# Fitting a minibinder to the helices of GrpE

Target, protein GrpE from Myxococcota (possibly a single domain): MTRALRELEATQARVEREALRVHEETRKKLVSELLPVLDNLDRTIRAEARNRDASAVVEGVCLVRAQLEGVLRGYGVERIEAVGARFDPGVHDAISVVAVRDPARHGMVVDQIEPGYRLGDRLLRPAKVVVGRALV

Starting minibinder, 90 residues: MSPEERAKAIAKMLNGAVLILARSPEAEEALEEIEEEIEEIEKDPDSGFDAEKLRKRFKEIREARKEGDYKKLVKGVAKFFSAALEPIKN

The two are predicted to dock like this:
């Protein structure tokens, strides 16, 4: 009887872990399919920001972007804030290197080309960044 | 409609709306794809979407685009996003 109860408890724990894994993968798929929408909104904002008469349009598009980000944040999505951080190959993808005069900025992220995102502890995609290299 | 199918429908509709907002060369194809998604939603009473609201907001997008009123287009896209995201808001 005691052995049978422990076997049942072990089976229940295994089932619960698998259900959590499937839920996590489903959420990851949903979030990953929505990231391109954020990228297209960013592209639109940048294109319209160059038009001096488009400030109301830019504000409207920014509100749409914030709305989608709010929904994704509710799922546990966090944007990776890369500029000003030390380069970390675990969460950053360095696409170029630029010379910097301040030695303190050597190995620091000086610009972000594309934001990164994480879902809880899992990386969805790295930030694409520019890293500083100090001149001699 | 399964949660996975719903997520894909949302992604298609939102991405298509952004292509329209961005004046992409693919905007006409995006209009057709959104139309198809809304038609499928309208046929499925258990989709989880408010099909009438989606149709109304999409019509507003088409009208704004035809008029060339970009400010109206941005507002229409924002309302369409809200309607498309309702099923996954807790």
């Amino acid at each position: 009887m005691t052995r049978a109860l422990r076997e049942l408890e072990a089976t229940q724990a295994r089932v619960e872990r698998e259900a959590l894994r499937v839920h996590e993968e489903t959420r990851k798929k949903l979030v990953s399919e929505l990231l391109p929408v954020l990228d297209n909104l960013d592209r639109t904002i940048r294109a319209e920001a160059r038009n001096r008469d488009a400030s109301a349009v830019v504000e409207g598009v920014c509100l749409v972007r914030a709305q989608l980000e709010g929904v994704l944040r509710g799922y546990g999505v966090e944007r990776i804030e890369a500029v000003g951080a030390r380069f970390d190959p675990g969460v950053h993808d360095a696409i170029s290197v630029v010379a910097v005069r301040d030695p303190a900025r050597h190995g620091m992220v000086v610009d972000q080309i594309e934001p990164g995102y994480r879902l809880g502890d899992r990386l969805l995609r790295p930030a694409k960044v520019v890293v500083g290299r100090a001149l001699v | 409609m399964s949660p996975e199918e719903r997520a894909k429908a949302i992604a298609k509709m939102l991405n298509g709306a952004v292509l329209i907002l961005a004046r992409s060369p693919e905007a006409e194809e995006a209009l057709e794809e959104i139309e198809e998604e809304i038609e499928e939603i309208e046929k499925d009473p258990d989709s989880g979407f408010d099909a009438e609201k989606l149709r109304k907001r999409f019509k507003e997008i088409r009208e704004a685009r035809k008029e060339g009123d970009y400010k109206k287009l941005v507002k229409g896209v924002a309302k369409f996003f809200s309607a498309a995201l309702e099923p996954i808001k807790n």

The site is helical. One stretch of the target, from Thr26 to Glu48, mixes charged and polar residues with Leu30, Leu34, Val37 and Leu41. Another, from Ala56 to Tyr75, is largely nonpolar but includes Gln67.

All structures and binding outcomes here come from computational prediction, not measurement. Each round makes swaps in the binder and compares the result with the baseline, the best design up to that point. The first baseline is the starting design, which has no reliable predicted pose.

## Round 1

Leu21→Trp and Ile88→Tyr make the modelled interaction weaker. The swaps put aromatic rings in the binder's first and fourth helices, but neither version settles on the target, so no contacts explain the loss. Both are dropped.

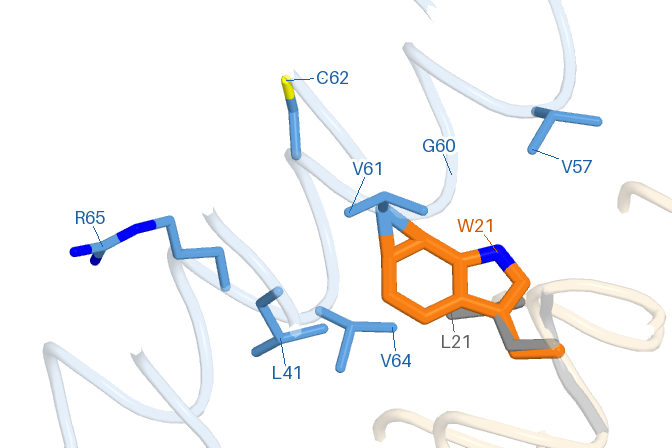
Leu21→Trp near target Val57, Val61 and Val64, with the old binder laid onto the new pose; in close-ups the old side chain is gray, the new orange and target residues blue. These views use one predicted model apiece and draw its polar contacts as dashes; the discussion ignores those that don't recur across predictions.

## Round 2

With Ala11→Leu and Leu21→Asn, the modelled interaction weakens. The first helix gains nonpolar bulk at one position and loses it at another. The pose stays uncertain, leaving the cause open, and the starting design remains the baseline.

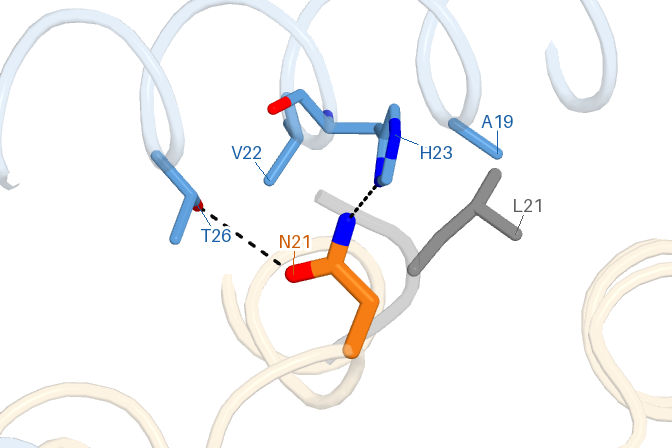
Leu21→Asn near target Val22, His23 and Thr26, with the old binder laid onto the new pose.

## Round 3

Glu4→Asp makes the modelled interaction stronger and is carried forward. A definite pose appears, in which Asp4, early in the first helix, lies against target Lys29 and forms a salt bridge with it. Glutamate has the same charge, so the shorter side chain may simply place it better.

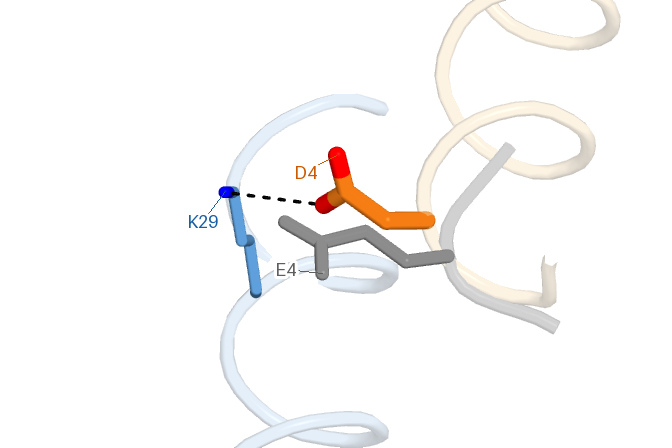
Glu4→Asp beside target Lys29.

## Round 4

Asp4→Lys with Ala9→Glu gives a weaker modelled interaction and is rejected. The binder loses its defined pose. Lys4 puts a positive charge where an acid paired with target Lys29, a plausible cause, although Glu9, at a position with no steady target contact, may also contribute.

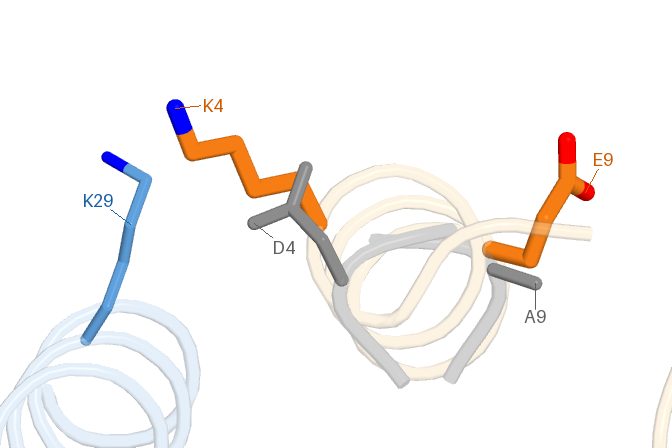
Asp4→Lys and Ala9→Glu, with target Lys29.

## Round 5

After Asp4→Gly and Val74→Met, the modelled interaction is weaker, and neither swap is kept. Glycine removes the acid facing target Lys29 and tends to loosen helices. Methionine lengthens a fourth-helix side chain that rested on target Gly60. Either could explain why the pose becomes uncertain.

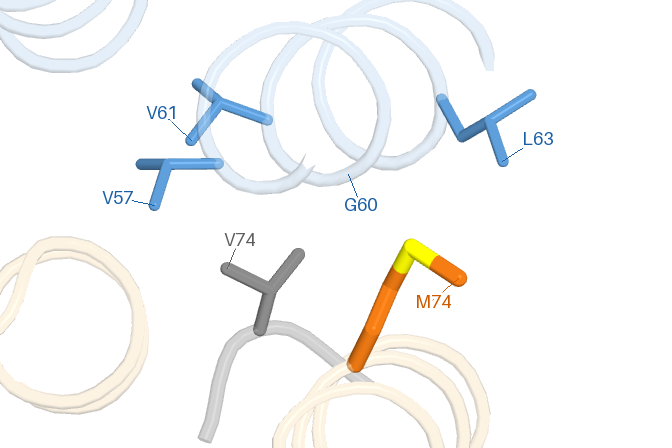
Val74→Met near target Val57, Gly60, Val61 and Leu63.

## Round 6

Lys8→Gln and Val77→Asn weaken the modelled interaction, so the baseline stands. Binder Lys8 sat near the like charge of target Lys29, and Val77 only grazed target Val64. Removing a repulsion might seem helpful, yet no dependable pose survives. The old contacts do not explain this, though asparagine is a poor helix former.

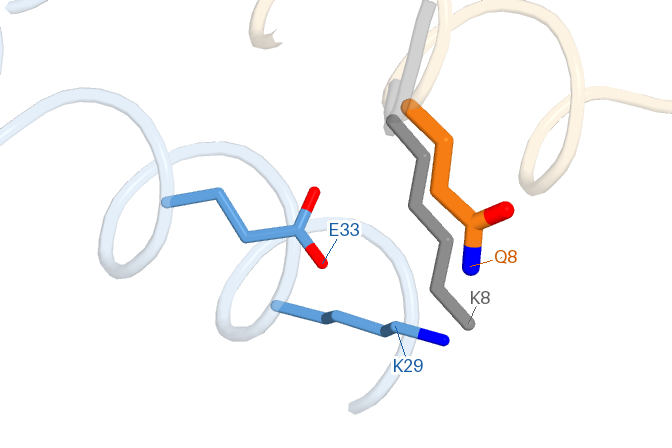
Lys8→Gln near target Lys29 and Glu33.

## Round 7

Ala78→Gln and Ile88→Leu make the modelled interaction much stronger, and both enter the baseline. In the fourth helix, Ala78 only brushed target Val64 and Gln67, whereas Gln78 lies against Gln67 and makes a backbone hydrogen bond with it. Leu88 keeps isoleucine's contact with target Leu30 and its backbone hydrogen bond to Tyr75, but leans on Tyr75 in place of Val71.

The wider interface shifts too. Binder Ile10, Leu21 and Tyr70 gain contacts with target Leu34, Val64 and Ala56, respectively, while binder Ala11, Val18 and Phe81 each give up a partner. The gain may reflect better overall seating and cannot be assigned to either swap.

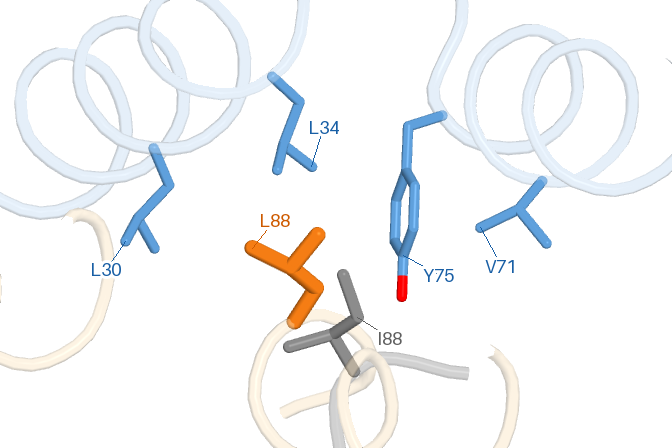
Ile88→Leu among target Leu30, Leu34, Val71 and Tyr75.

## Round 8

The pair Ile10→Tyr and Asn15→Leu leaves the modelled interaction far weaker and is discarded. In the first helix, Tyr10 keeps the contact with target Leu34 and adds packing and a hydrogen bond to the backbone at Leu30. Leu15 touches target Asn40 but cannot make asparagine's hydrogen bond to it. Losing that polar match may matter, as may the shift of binder Leu85 from target Leu68 to Leu34.

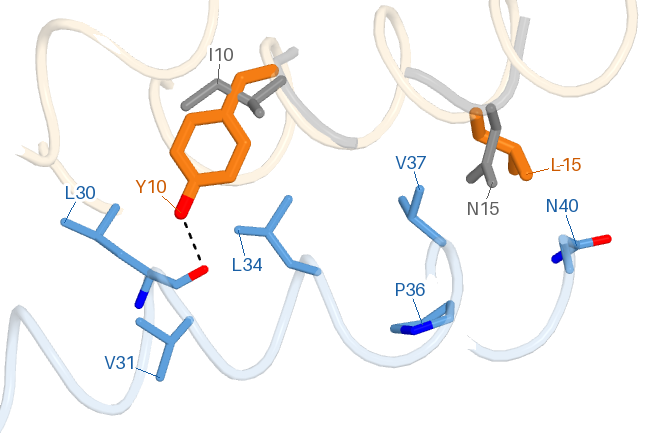
Ile10→Tyr and Asn15→Leu near target Leu30, Leu34, Val37 and Asn40.

## Round 9

Gln78→Leu alone weakens the modelled interaction sharply, so glutamine stays. Leucine retains the backbone hydrogen bond with target Gln67 and spreads onto Leu63 and Val64. Elsewhere, however, binder Ser82 loses its hydrogen bond to Gln67, binder Ile10 and Phe81 lose target Leu34 and Leu68, and binder Asp4 nears the like charge of target Glu33. Extra local packing seems to come at the expense of the wider fit.

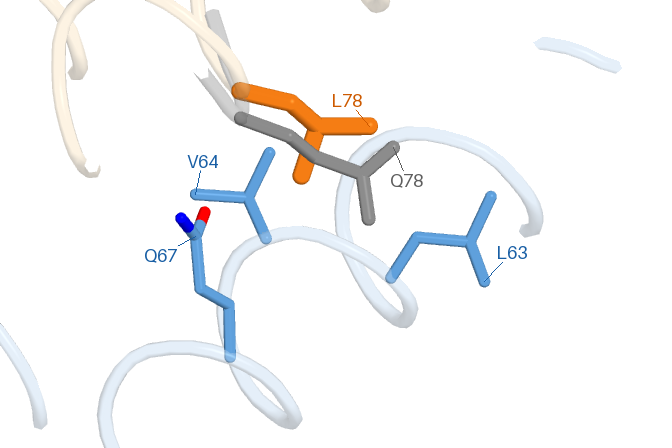
Gln78→Leu beside target Leu63, Val64 and Gln67.

## Round 10

Ala11→Glu and Leu88→Asn leave the modelled interaction about the same and are not adopted. Where alanine made only glancing contacts, Glu11 presses on target Glu33 despite their shared charge. Asn88 gives up leucine's hold on target Leu30 and Tyr75. Both changes look costly, so new contacts from binder Asn15 and Phe81 to target Val37 may compensate.

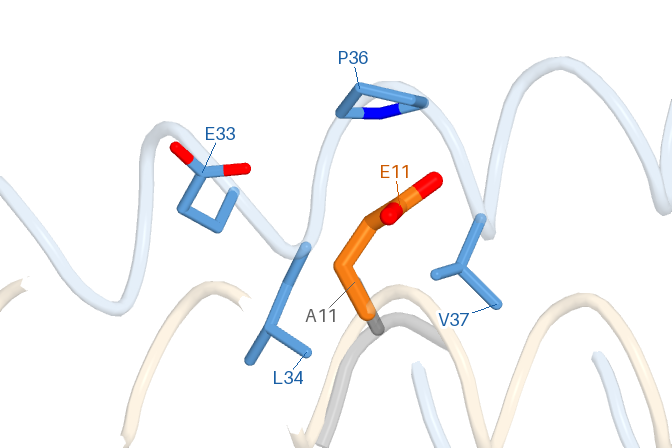
Ala11→Glu near target Glu33, Leu34, Pro36 and Val37.

## Round 11

The modelled interaction gets weaker with Tyr70→Leu, which is set aside. Both side chains sit on target Ala56 and Val57 from the fourth helix, so the contacts do not explain the difference. Leucine's shorter reach or lack of a polar tip could be involved.

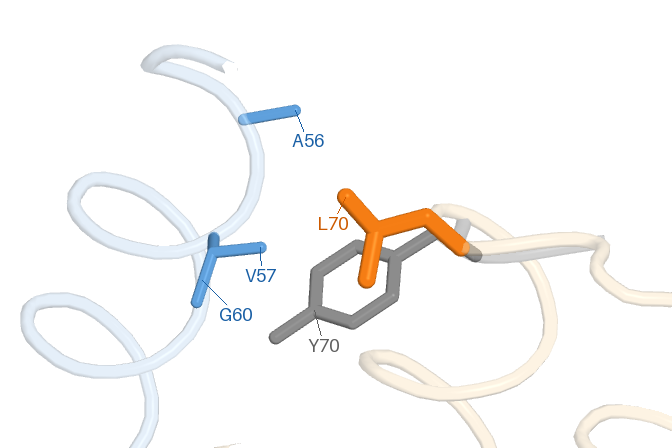
Tyr70→Leu beside target Ala56, Val57 and Gly60.

## Round 12

Arg23→Trp with Asn90→Gln yields a weaker modelled interaction, and the baseline holds. Both positions lie in binder loops. Before and after, position 23 just skims target Val57 and position 90 skims target His23, so the contacts offer no explanation.

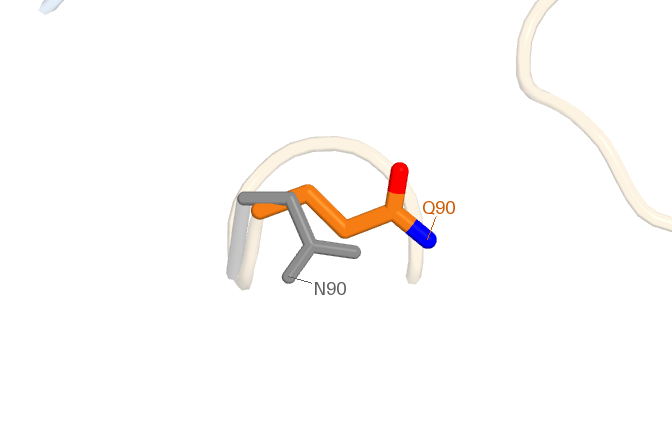
Asn90→Gln, with no target residue close enough to be drawn.

## Round 13

With Ala11→Leu and Leu88→Arg, the modelled interaction becomes much weaker, and both are dropped. Leu11 still only brushes target Glu33 and Val37, while Arg88 loses leucine's contacts with target Leu30 and Tyr75. Asn88 lost those too in round 10 without a net penalty, so that loss is an incomplete explanation. Arginine's charge or the different residue at position 11 may account for the rest.

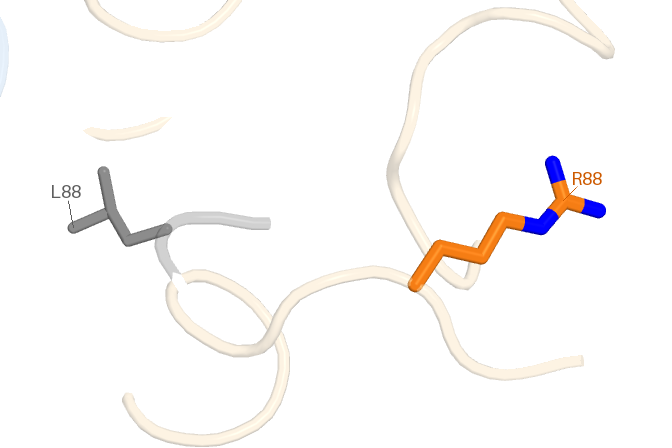
Leu88→Arg, with the old binder laid onto the new pose and no target residue close enough to be drawn.

## Round 14

Asp4→Ala and Ala22→Asp greatly weaken the modelled interaction and are rejected. The binder no longer finds a reliable pose. In this baseline Asp4 is only in light contact with target Lys29. Ala22, late in the first helix, sits near target Thr44, Glu48 and Val57, where aspartate could crowd the site or repel Glu48. The two effects cannot be separated.

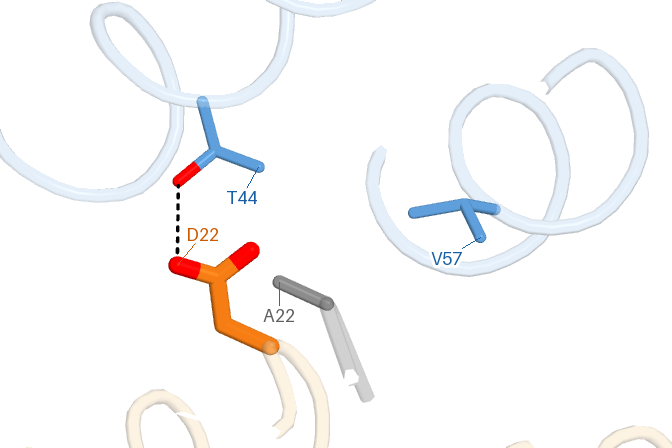
Ala22→Asp near target Thr44 and Val57.

## Round 15

A far weaker modelled interaction follows Ala22→Leu and Tyr70→Leu, and neither is retained. Leu70 alone cost less in round 11 and preserved its contacts with target Ala56 and Val57, whereas here the pose is lost. That implicates Leu22 and, together with round 14, suggests little room for anything larger than alanine.

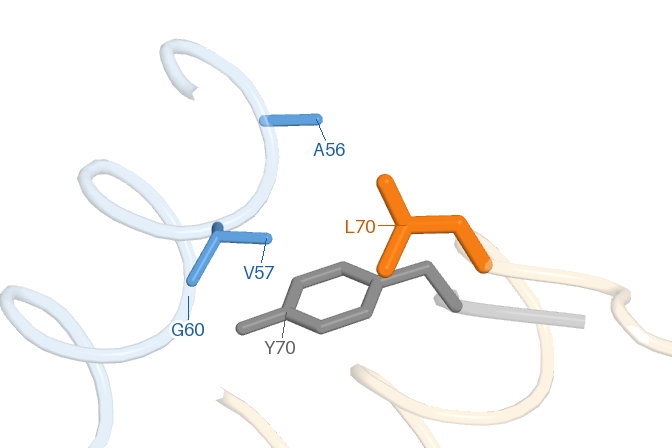
Tyr70→Leu near target Ala56, Val57 and Gly60.

## Round 16

Ile10→Leu and Tyr70→Arg strengthen the modelled interaction, and both join the baseline. Leu10 covers target Leu34 as isoleucine did. Arg70 trades tyrosine's packing on target Ala56 and Val57 for a salt bridge with Glu48, which suits its long, positively charged side chain.

Binder Ala11, Val18 and Ala22 now meet target Glu33, Asn40 and Thr44, respectively, while binder Ala7 leaves Glu33 and binder Leu21 and Val77 leave target Val64. The salt bridge is an attractive explanation, but neither swap is tested alone.

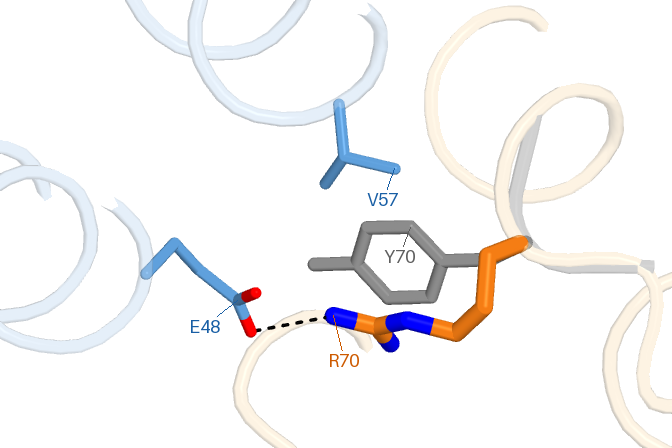
Tyr70→Arg with target Glu48 and Val57, the old binder laid onto the new pose.

## Round 17

Lys71→Leu and Val74→Phe make the modelled interaction much weaker, leaving the baseline as it is. Leu71 hardly reaches target Ala56, on which lysine rested. Phe74 keeps valine's contact with target Gly60 but loses Val57. Binder Lys8 also loses its salt bridge to target Glu33, and binder Gln78 leaves target Val64. The ring may prop the helices apart, though Leu71 could share the blame.

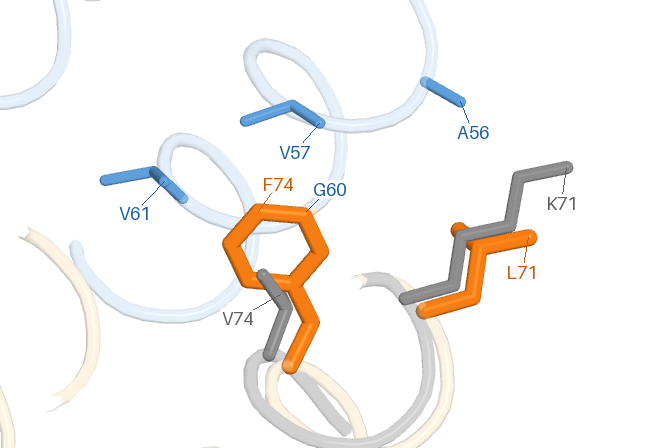
Val74→Phe and Lys71→Leu near target Ala56, Val57, Gly60 and Val61.

## Round 18

Under Lys8→Glu and Gln78→Ile, the modelled interaction is essentially unchanged, and the swaps are not kept. Position 8 switches its salt bridge from target Glu33 to Lys29, though Glu33 remains close enough to repel it. Gln78 rests on target Val64 in this baseline, and Ile78 adds Gly60, Leu63 and a backbone hydrogen bond with Gln67. Gains and costs may cancel. Leucine's result in round 9 therefore does not rule out every nonpolar residue at position 78.

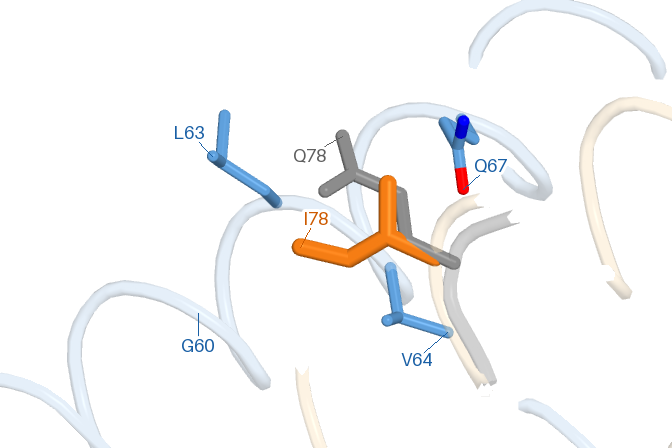
Gln78→Ile among target Gly60, Leu63, Val64 and Gln67.

## Round 19

Val74→His alone makes the modelled interaction far weaker, and valine is retained. Histidine still touches target Val57 and Gly60 and adds a hydrogen bond to the backbone of target Ala56. Meanwhile, binder Arg70 loses its salt bridge to target Glu48, binder Lys71 leaves Ala56, and binder Gln78 shifts from target Val64 toward Leu63 and Gln67. As with methionine and phenylalanine, the likely problem is bulk where the helices approach closely over a glycine.

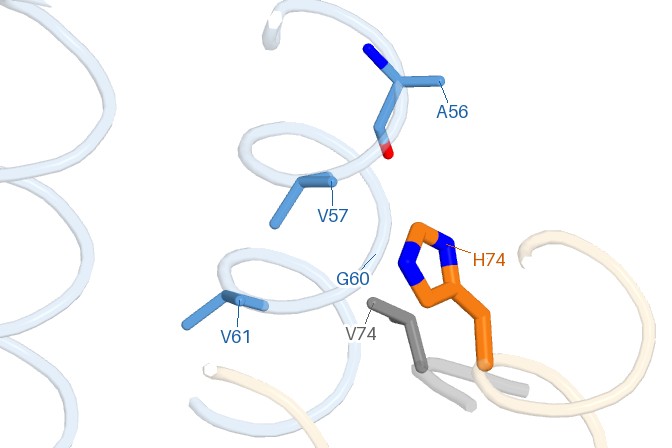
Val74→His beside target Ala56, Val57, Gly60 and Val61.

## The resulting design

The best design overall comes from round 16: MSPDERAKALAKMLNGAVLILARSPEAEEALEEIEEEIEEIEKDPDSGFDAEKLRKRFKEIREARKEGDRKKLVKGVQKFFSAALEPLKN

It differs from the start by Glu4→Asp, Ile10→Leu, Tyr70→Arg, Ala78→Gln and Ile88→Leu. Its modelled interaction is far stronger, and its interface is predicted with confidence.

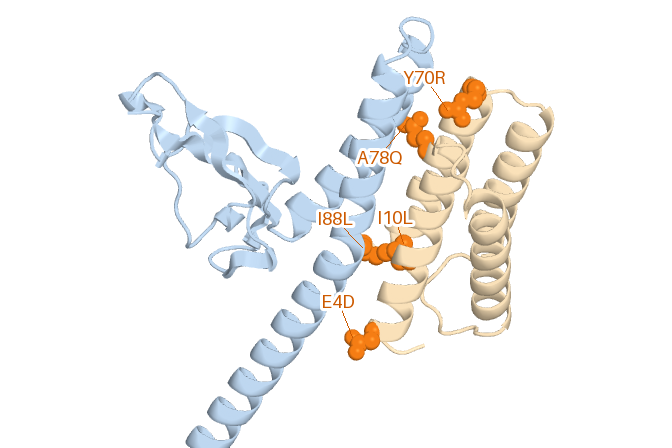
The whole final complex, with the target pale blue, the binder pale orange and side chains that differ from the start as orange spheres.

## What this target wants from a binder

The predictions favor a nonpolar face formed by the binder's first and fourth helices. In the first, Leu10, Leu14, Val18 and Leu21 cover target Leu34, Val37, Leu41 and Val61, respectively. In the fourth, Phe81 spans target Val37, Leu41, Val64 and Leu68, Leu85 meets Leu68 and Val71, and Leu88 reaches Leu30, Val71 and Tyr75. Several of these positions are never varied, so their importance is inferred from the pose.

Around that face, the models favor complementary charges: binder Asp4 for target Lys29, binder Lys8 for target Glu33, and binder Arg70 for target Glu48. Small polar side chains supply hydrogen bonds, from binder Asn15 to target Asn40 and from binder Ser82 to target Gln67. At binder position 78, glutamine fares well, while isoleucine appears tolerable alongside Glu8.

Where the helices come closest, the predictions prefer compact residues: binder Ala22 against target Thr44, and binder Val74 over target Val57 and Gly60. They argue against bulk at these positions, against leucine at binder positions 70 and 78 and, less directly, against removing the acid at position 4. Above all, they disfavor swaps that win a local contact while unseating the rest of the interface.